The target was an SCP2 domain-containing protein from Burkholderia, possibly a single domain of it: MNAVDALQQLPTLYRGGDHVNKTIQFDISQPTYLRIRDGQCSAVEGQADDADLTLRLSDDDLVDLLSGKLDSTMAVMSGKLKLSGDVMLAQQIETLFDTKSLL

The starting design was a 66-residue minibinder: SLKKISEDFLERIRKLVEEGELEQASAYLAMLEHAVRKTRSDLTDEDYEYLLREIERIMEIVRRKQ

Predicted starting complex, target first:
Amino acid sequence: MNAVDALQQLPTLYRGGDHVNKTIQFDISQPTYLRIRDGQCSAVEGQADDADLTLRLSDDDLVDLLSGKLDSTMAVMSGKLKLSGDVMLAQQIETLFDTKSLL
Amino acid sequence: SLKKISEDFLERIRKLVEEGELEQASAYLAMLEHAVRKTRSDLTDEDYEYLLREIERIMEIVRRKQ
Repeated sequence: MNAVDALQQLPTLYRGGDHVNKTIQFDISQPTYLRIRDGQCSAVEGQADDADLTLRLSDDDLVDLLSGKLDSTMAVMSGKLKLSGDVMLAQQIETLFDTKSLL
Repeated sequence: SLKKISEDFLERIRKLVEEGELEQASAYLAMLEHAVRKTRSDLTDEDYEYLLREIERIMEIVRRKQ
């Protein structure tokens, strides 16, 4: 499963609340953002104008993060993952999506 | 190593503080503190105490700049 395919599957695994109204940009080789509104998540290829959080990383590192091979905190600390915007939201991603089901 | 990665990350945080990016610096400090405490068993007592002291020192600087 490649990075874009993984992001396109995440909406089906959304388990966050109805009060989360956030847009999360993933700046990978094919930029893709997740839009969370009213308890629903969608994935759209492209650049969002209104991203609350942007994650910049390689496609391989994104796949490793979602599969659990790369710890997100270690990714940030080692420089593999660059965050801008709402960094607290980045910590919530693991609770918003059932990433175990992606594997 | 965890110590080396943590020290490099501390330097990145110090630069954010110098640049006035206090919200990002605070978020990264919280991430680092959590990581250091979570991986306590992978650190010597010396390295653990050193990292926590450095984290607290930078937090104090951030508080004074707010």

The site was largely hydrophobic. From the binder's first helix, I5 and F9 covered a patch formed by target M74, V76 and M77. From the second, A27, Y28, M31, L32 and A35 lay across target V76, M77 and V87. Binder R12 and Q24 added hydrogen bonds to the target backbone.

Both the structures and the effect of each mutation were inferred by computation rather than measured. Below, residues belong to the binder unless marked as the target's.

## Step 1: F9M and Y28W

F9 rested on target V76 and M77, and Y28 on target V76 and V87. The binder bearing F9M and Y28W was predicted to engage the target far less tightly than the starting design. No reliable binding pose emerged, so the loss of one ring could not be separated from the enlargement of the other. Both mutations were discarded.

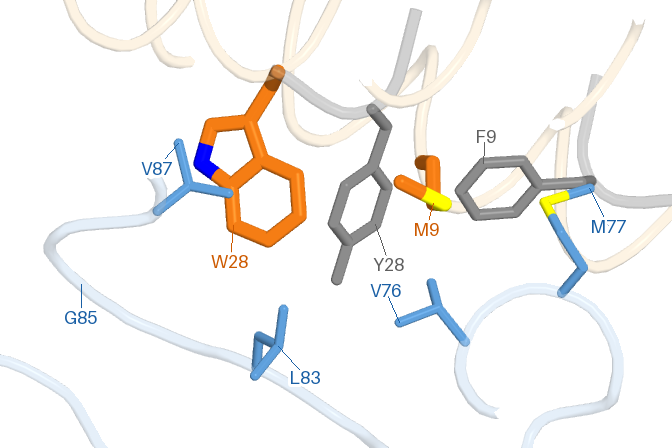
F9M and Y28W near target V76, M77 and V87, with old side chains gray, new ones orange and target residues blue. Only one of the repeated predictions is pictured each time, with dashes for its possible hydrogen bonds; the discussion ignores those that don't recur across predictions.

## Step 2: R12L and K38Q

R12 hydrogen-bonded to the backbone of target V76 and M77, while K38 had no lasting contact. Under R12L and K38Q, the computed affinity hardly moved. Neither new residue held on to the target, suggesting that the arginine's hydrogen bonds contributed little net binding. The starting design was retained.

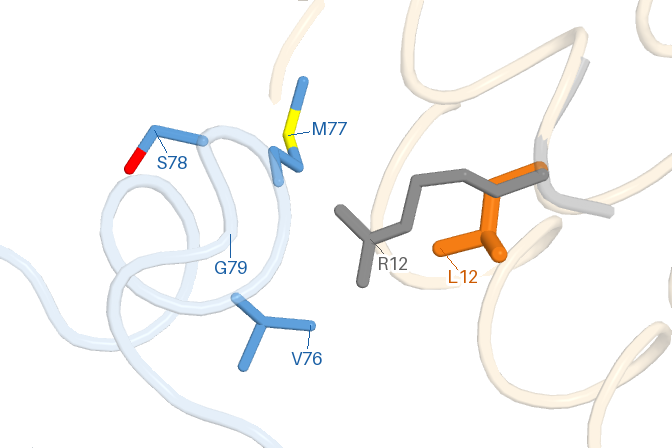
R12L beside target V76, M77, S78 and G79.

## Step 3: L2V, F9Y and A35I

L2 had no stable contact, F9 met target V76 and M77, and A35 sat against target M77. Relative to the starting design, L2V, F9Y and A35I made the modelled interaction much weaker and were dropped. The binder could not be placed with confidence. An added hydroxyl or a bulky isoleucine may have crowded target M77.

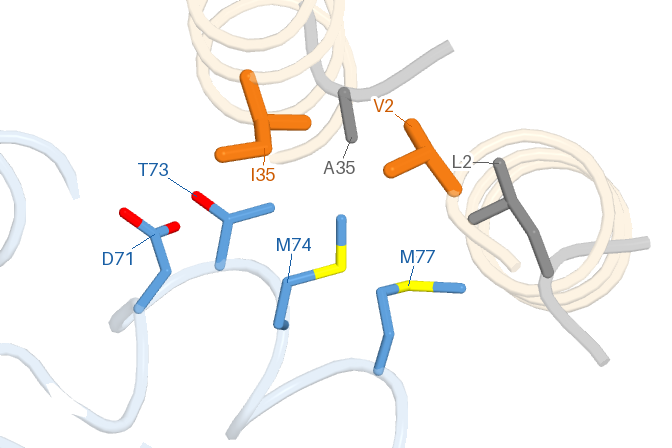
A35I and L2V with target D71, T73, M74 and M77.

## Step 4: A27V and Y50F

A27 touched target V87, whereas Y50, in the third helix, made no regular contact. When A27V and Y50F were introduced, the predicted complex was tighter. V27 reached target Q91 as well as V87, Q24 settled against target V87, and F50 stayed out of the interface. Valine's extra methyl groups probably filled space that alanine had left open. This became the best design so far.

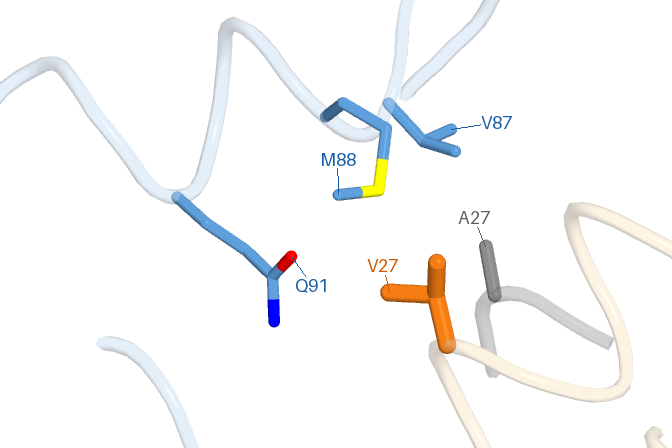
A27V beside target V87, M88 and Q91.

## Step 5: I5K and E23Q

I5 lay against target M74 and M77, and E23 grazed target M88. Carrying I5K and E23Q, the binder was expected to attach far less firmly. K5 only brushed target M77, Q23 only brushed target G85, and A35 lost its contact with target M77. A charged lysine was probably a poor partner for two nonpolar methionines. The pair was set aside.

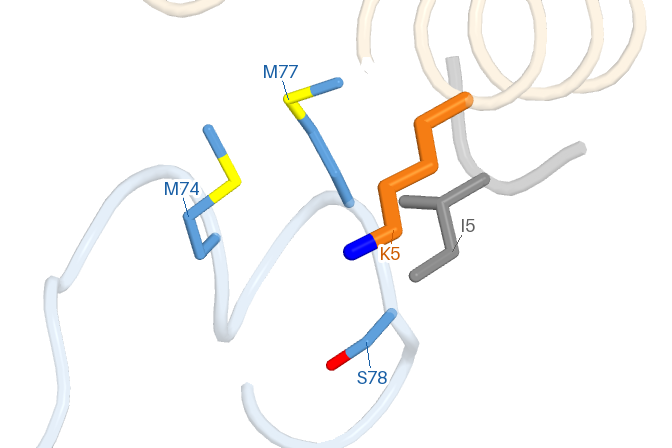
I5K near target M74, M77 and S78.

## Step 6: Q24P and M31L

In the second helix, Q24 contacted target V87, and M31 target T73 and V76. The binder bearing Q24P and M31L was predicted to engage the target less tightly than the best design so far. Only faint contacts remained, from P24 to target V87 and from L31 to target T73 and M77. Proline may have disturbed the helix, and branched leucine may have lacked methionine's reach. Neither was kept.

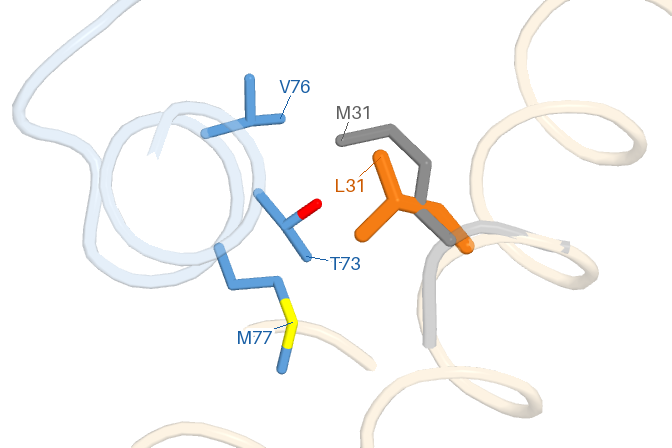
M31L with target T73, V76 and M77.

## Step 7: I5F, S6T and E23V

I5 covered target M74 and M77, while S6 and E23 lightly touched target M77 and M88, respectively. Under I5F, S6T and E23V, the computed affinity fell sharply, and the set was rejected. There was no dependable pose to explain the fall. The ring may have been too large, or the β-branched threonine and valine may have weakened their helices.

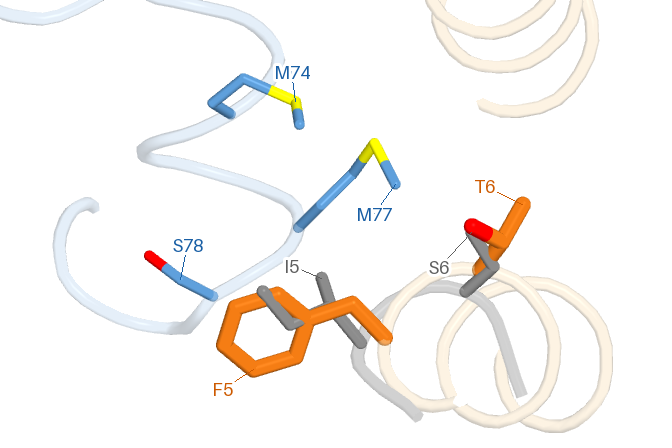
I5F and S6T near target M74, M77 and S78.

## Step 8: S6L and F9Y

S6 skimmed target M77, beside the contact of F9 with target V76 and M77. Relative to the best design so far, S6L and F9Y made the predicted interaction much weaker and left the pose uncertain. Burying a tyrosine hydroxyl without a partner is costly and would also fit step 3, although leucine could have contributed. Both were discarded.

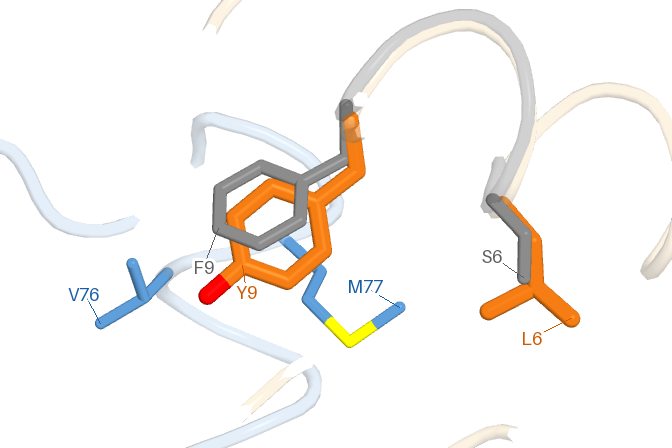
F9Y and S6L near target V76 and M77, with the variant superimposed on the earlier design's pose.

## Step 9: E19D, E56K and E60K

E19 in the first helix and E56 and E60 in the third had no persistent target contacts. When E19D, E56K and E60K were introduced, the modelled complex was about as tight as before. The replacements also stayed clear of the target, which probably explained the tolerance of two charge reversals. They were not carried forward.

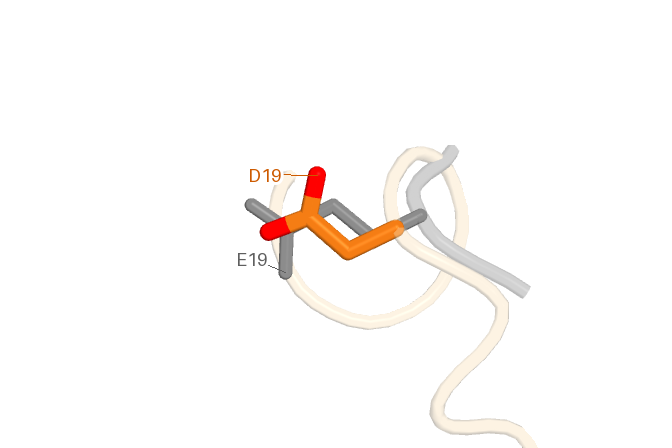
E19D, with no target residue close enough to be drawn.

## Step 10: F9G and E23I

F9 pressed on target V76 and M77, and E23 just reached target M88. Carrying F9G and E23I, the binder was expected to attach much less firmly. G9 scarcely met target M77, and I23 remained at the fringe of target M88. I13 gained contact with target M77, while A35 moved from target M77 to T73. These adjustments apparently could not replace the ring, and glycine also tends to destabilize helices. The variant was dropped.

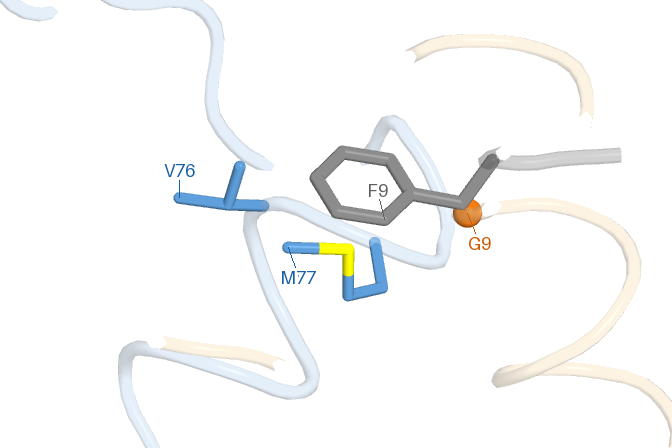
F9G beside target V76 and M77.

## Step 11: Q24F and D42Q

Q24 leaned on target V87, while the loop residue D42 had no consistent contact. The binder bearing Q24F and D42Q was predicted to engage the target more tightly than the best design so far. F24 spanned target V87 and the strand residues L83 and S84, and E23 now met target V87 too. Since Q42 remained outside the interface, the broad aromatic face was the likelier source of the gain. Both mutations were carried forward.

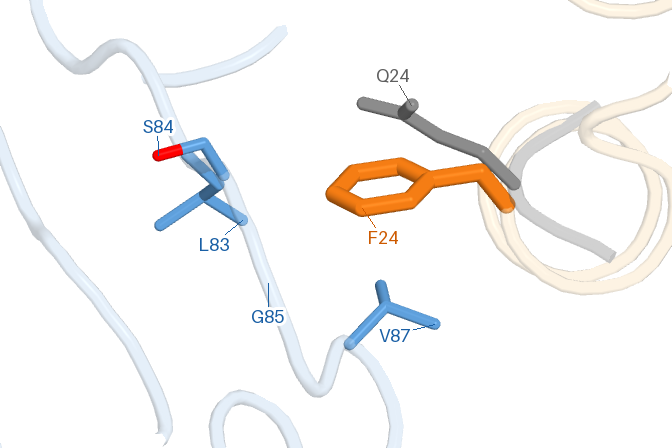
Q24F with target L83, S84, G85 and V87.

## Step 12: F9N and Y28N

F9 and Y28 both contacted target V76, and F9 also met target M77. Under F9N and Y28N, the computed affinity moved downward, and the pose shifted. N9 hydrogen-bonded to the backbone of target V76 and M77 and touched target S78, while N28 touched target K82 and bonded to the backbone of target L83. L2 replaced I5 on target M74 and M77, and R12 traded a backbone bond from target V76 to S78. The new polar contacts apparently did not repay the lost hydrophobic packing, and neither mutation was kept.

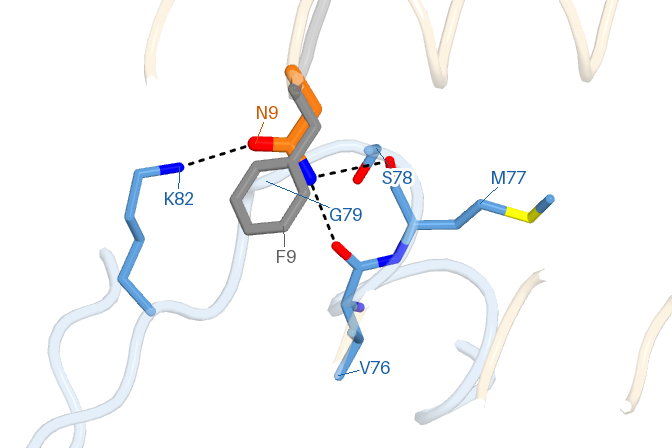
F9N near target V76, M77, S78 and K82, with the old binder superimposed on the new pose.

## Step 13: R12D, Y28W and A35V

R12 bonded to the backbone of target V76 and M77, Y28 touched target V76, and A35 touched target M77. Relative to the best design so far, R12D, Y28W and A35V made the predicted interaction far weaker and were rejected. Yet D12 formed a salt bridge with target K82, W28 reached target V76, L83 and V87, and V35 still met target M77. The contacts did not explain the loss.

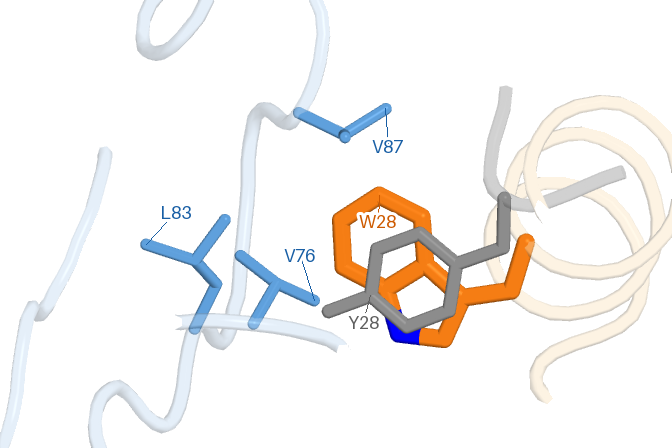
Y28W with target V76, L83 and V87.

## Step 14: V27A and R63K

V27 lay against target V87 and Q91, while R63, in the third helix, had no stable contact. When V27A and R63K were introduced, the modelled complex was weaker. A27 kept target V87 but lost Q91, and K63 stayed off the interface. Because F50 was still present, this reversal supported valine as the source of the gain in step 4. V27 and R63 were retained.

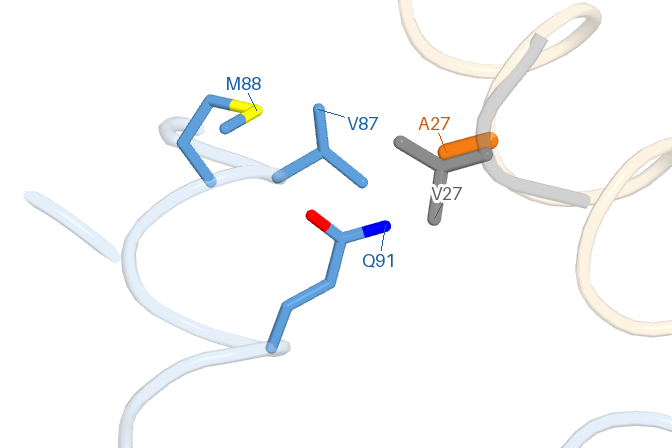
V27A beside target V87, M88 and Q91.

## Step 15: F9Q and L32M

F9 and L32 converged on target M77, with F9 also covering target V76. Carrying F9Q and L32M, the binder was expected to attach far less firmly, and no trustworthy pose was found. A polar amide probably could not stand in for the ring, though an effect of M32 could not be excluded. Both were discarded.

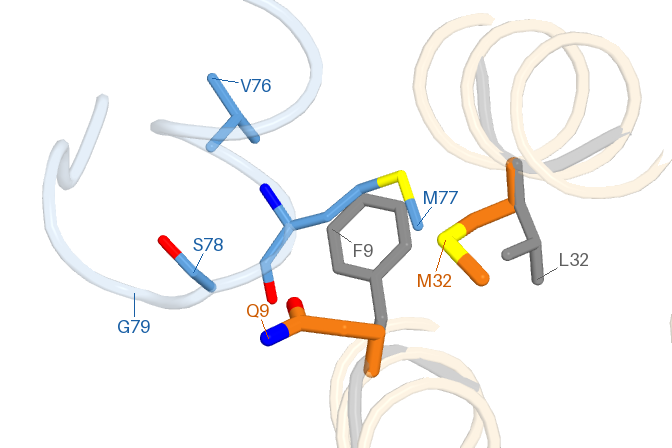
F9Q and L32M near target V76, M77, S78 and G79, with the variant superimposed on the earlier design's pose.

## Step 16: L2F, L51F and E60K

Neither L2, at the start of the first helix, nor L51 and E60, in the third, had a lasting target contact. The binder bearing L2F, L51F and E60K was predicted to engage the target more tightly than the best design so far. F2 reached target M74, F51 and K60 remained outside the interface, and L32 lost contact with target M77. Aromatic rings pack well against methionine, making F2 a plausible cause, although F51 might have helped indirectly. All three were carried forward.

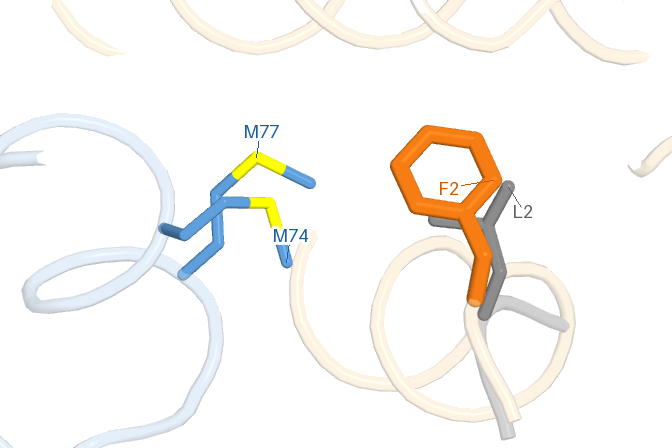
L2F with target M74 and M77.

## Step 17: F9Y, E23Q and Y28I

F9 contacted target V76 and M77, E23 target V87 and M88, and Y28 target V76. Under F9Y, E23Q and Y28I, the computed affinity dropped steeply, leaving no credible pose. Tyrosine at position 9 had again accompanied a large loss, consistent with an unwelcome hydroxyl, but it had not been tested alone. The set was rejected.

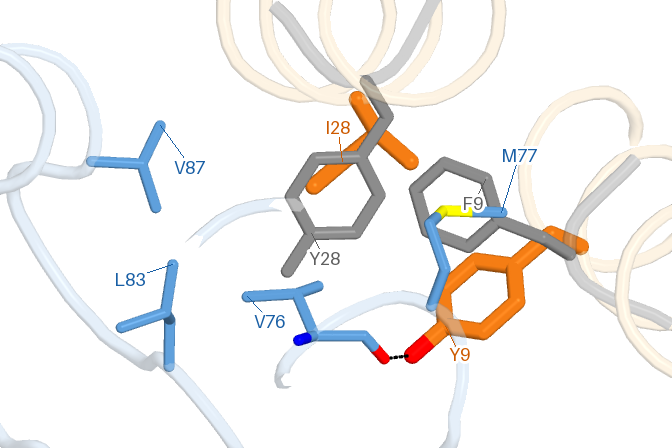
F9Y and Y28I near target V76, M77, L83 and V87.

## Step 18: R12K, E23V and M31Y

R12 bonded to the backbone of target V76 and M77, E23 rested on target V87 and M88, and M31 on target T73 and V76. Relative to the best design so far, R12K, E23V and M31Y made the predicted interaction weaker and were not kept. K12 merely grazed target G79, and V23 target V87. Y31 kept methionine's contacts and added target Q91, while K38 formed a salt bridge with target D71. Lost packing at position 23, or the bulk of Y31, may have outweighed these additions.

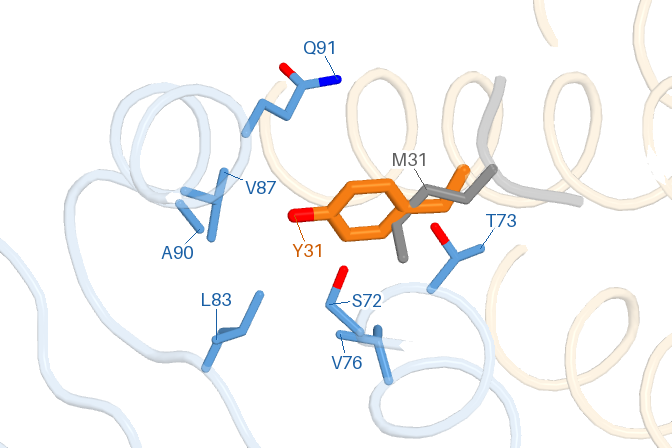
M31Y with target T73, V76, V87 and Q91.

## The final design

The best design overall came from step 16: SFKKISEDFLERIRKLVEEGELEFASVYLAMLEHAVRKTRSQLTDEDYEFFLREIERIMKIVRRKQ

It carried L2F, Q24F, A27V, D42Q, Y50F, L51F and E60K. Its interface was modelled with confidence, and its predicted binding was far stronger than that of the starting design.

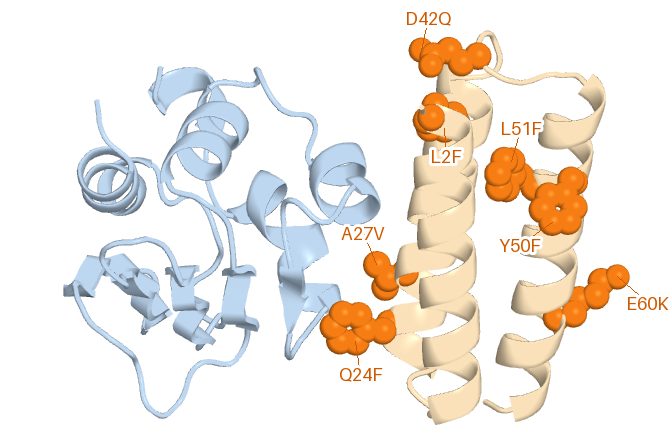
The final complex, with the target pale blue, the binder pale orange and the side chains that differ from the start as orange spheres.

The predictions favored hydrophobic coverage of two neighboring patches. On target T73 to S78, they favored phenylalanine at binder positions 2 and 9, isoleucine at 5, tyrosine at 28, flexible methionine at 31 and small alanine at 35. R12 supplied backbone hydrogen bonds, although leucine was tolerated there. On target L83 to Q91, they favored an aromatic ring at 24 and a compact valine at 27, with E23 alongside.

The predictions disfavored every variant that replaced F9 or Y28, as well as those with lysine or phenylalanine at 5, proline at 24, leucine or tyrosine at 31, or a β-branched residue at 35. Because these mutations came in groups, each individual preference remained an inference. Charge changes away from the site made little difference, and new salt bridges did not ensure an improvement. The predicted gains came with added nonpolar contact at the edges of the interface while F9 stayed in place on target V76 and M77.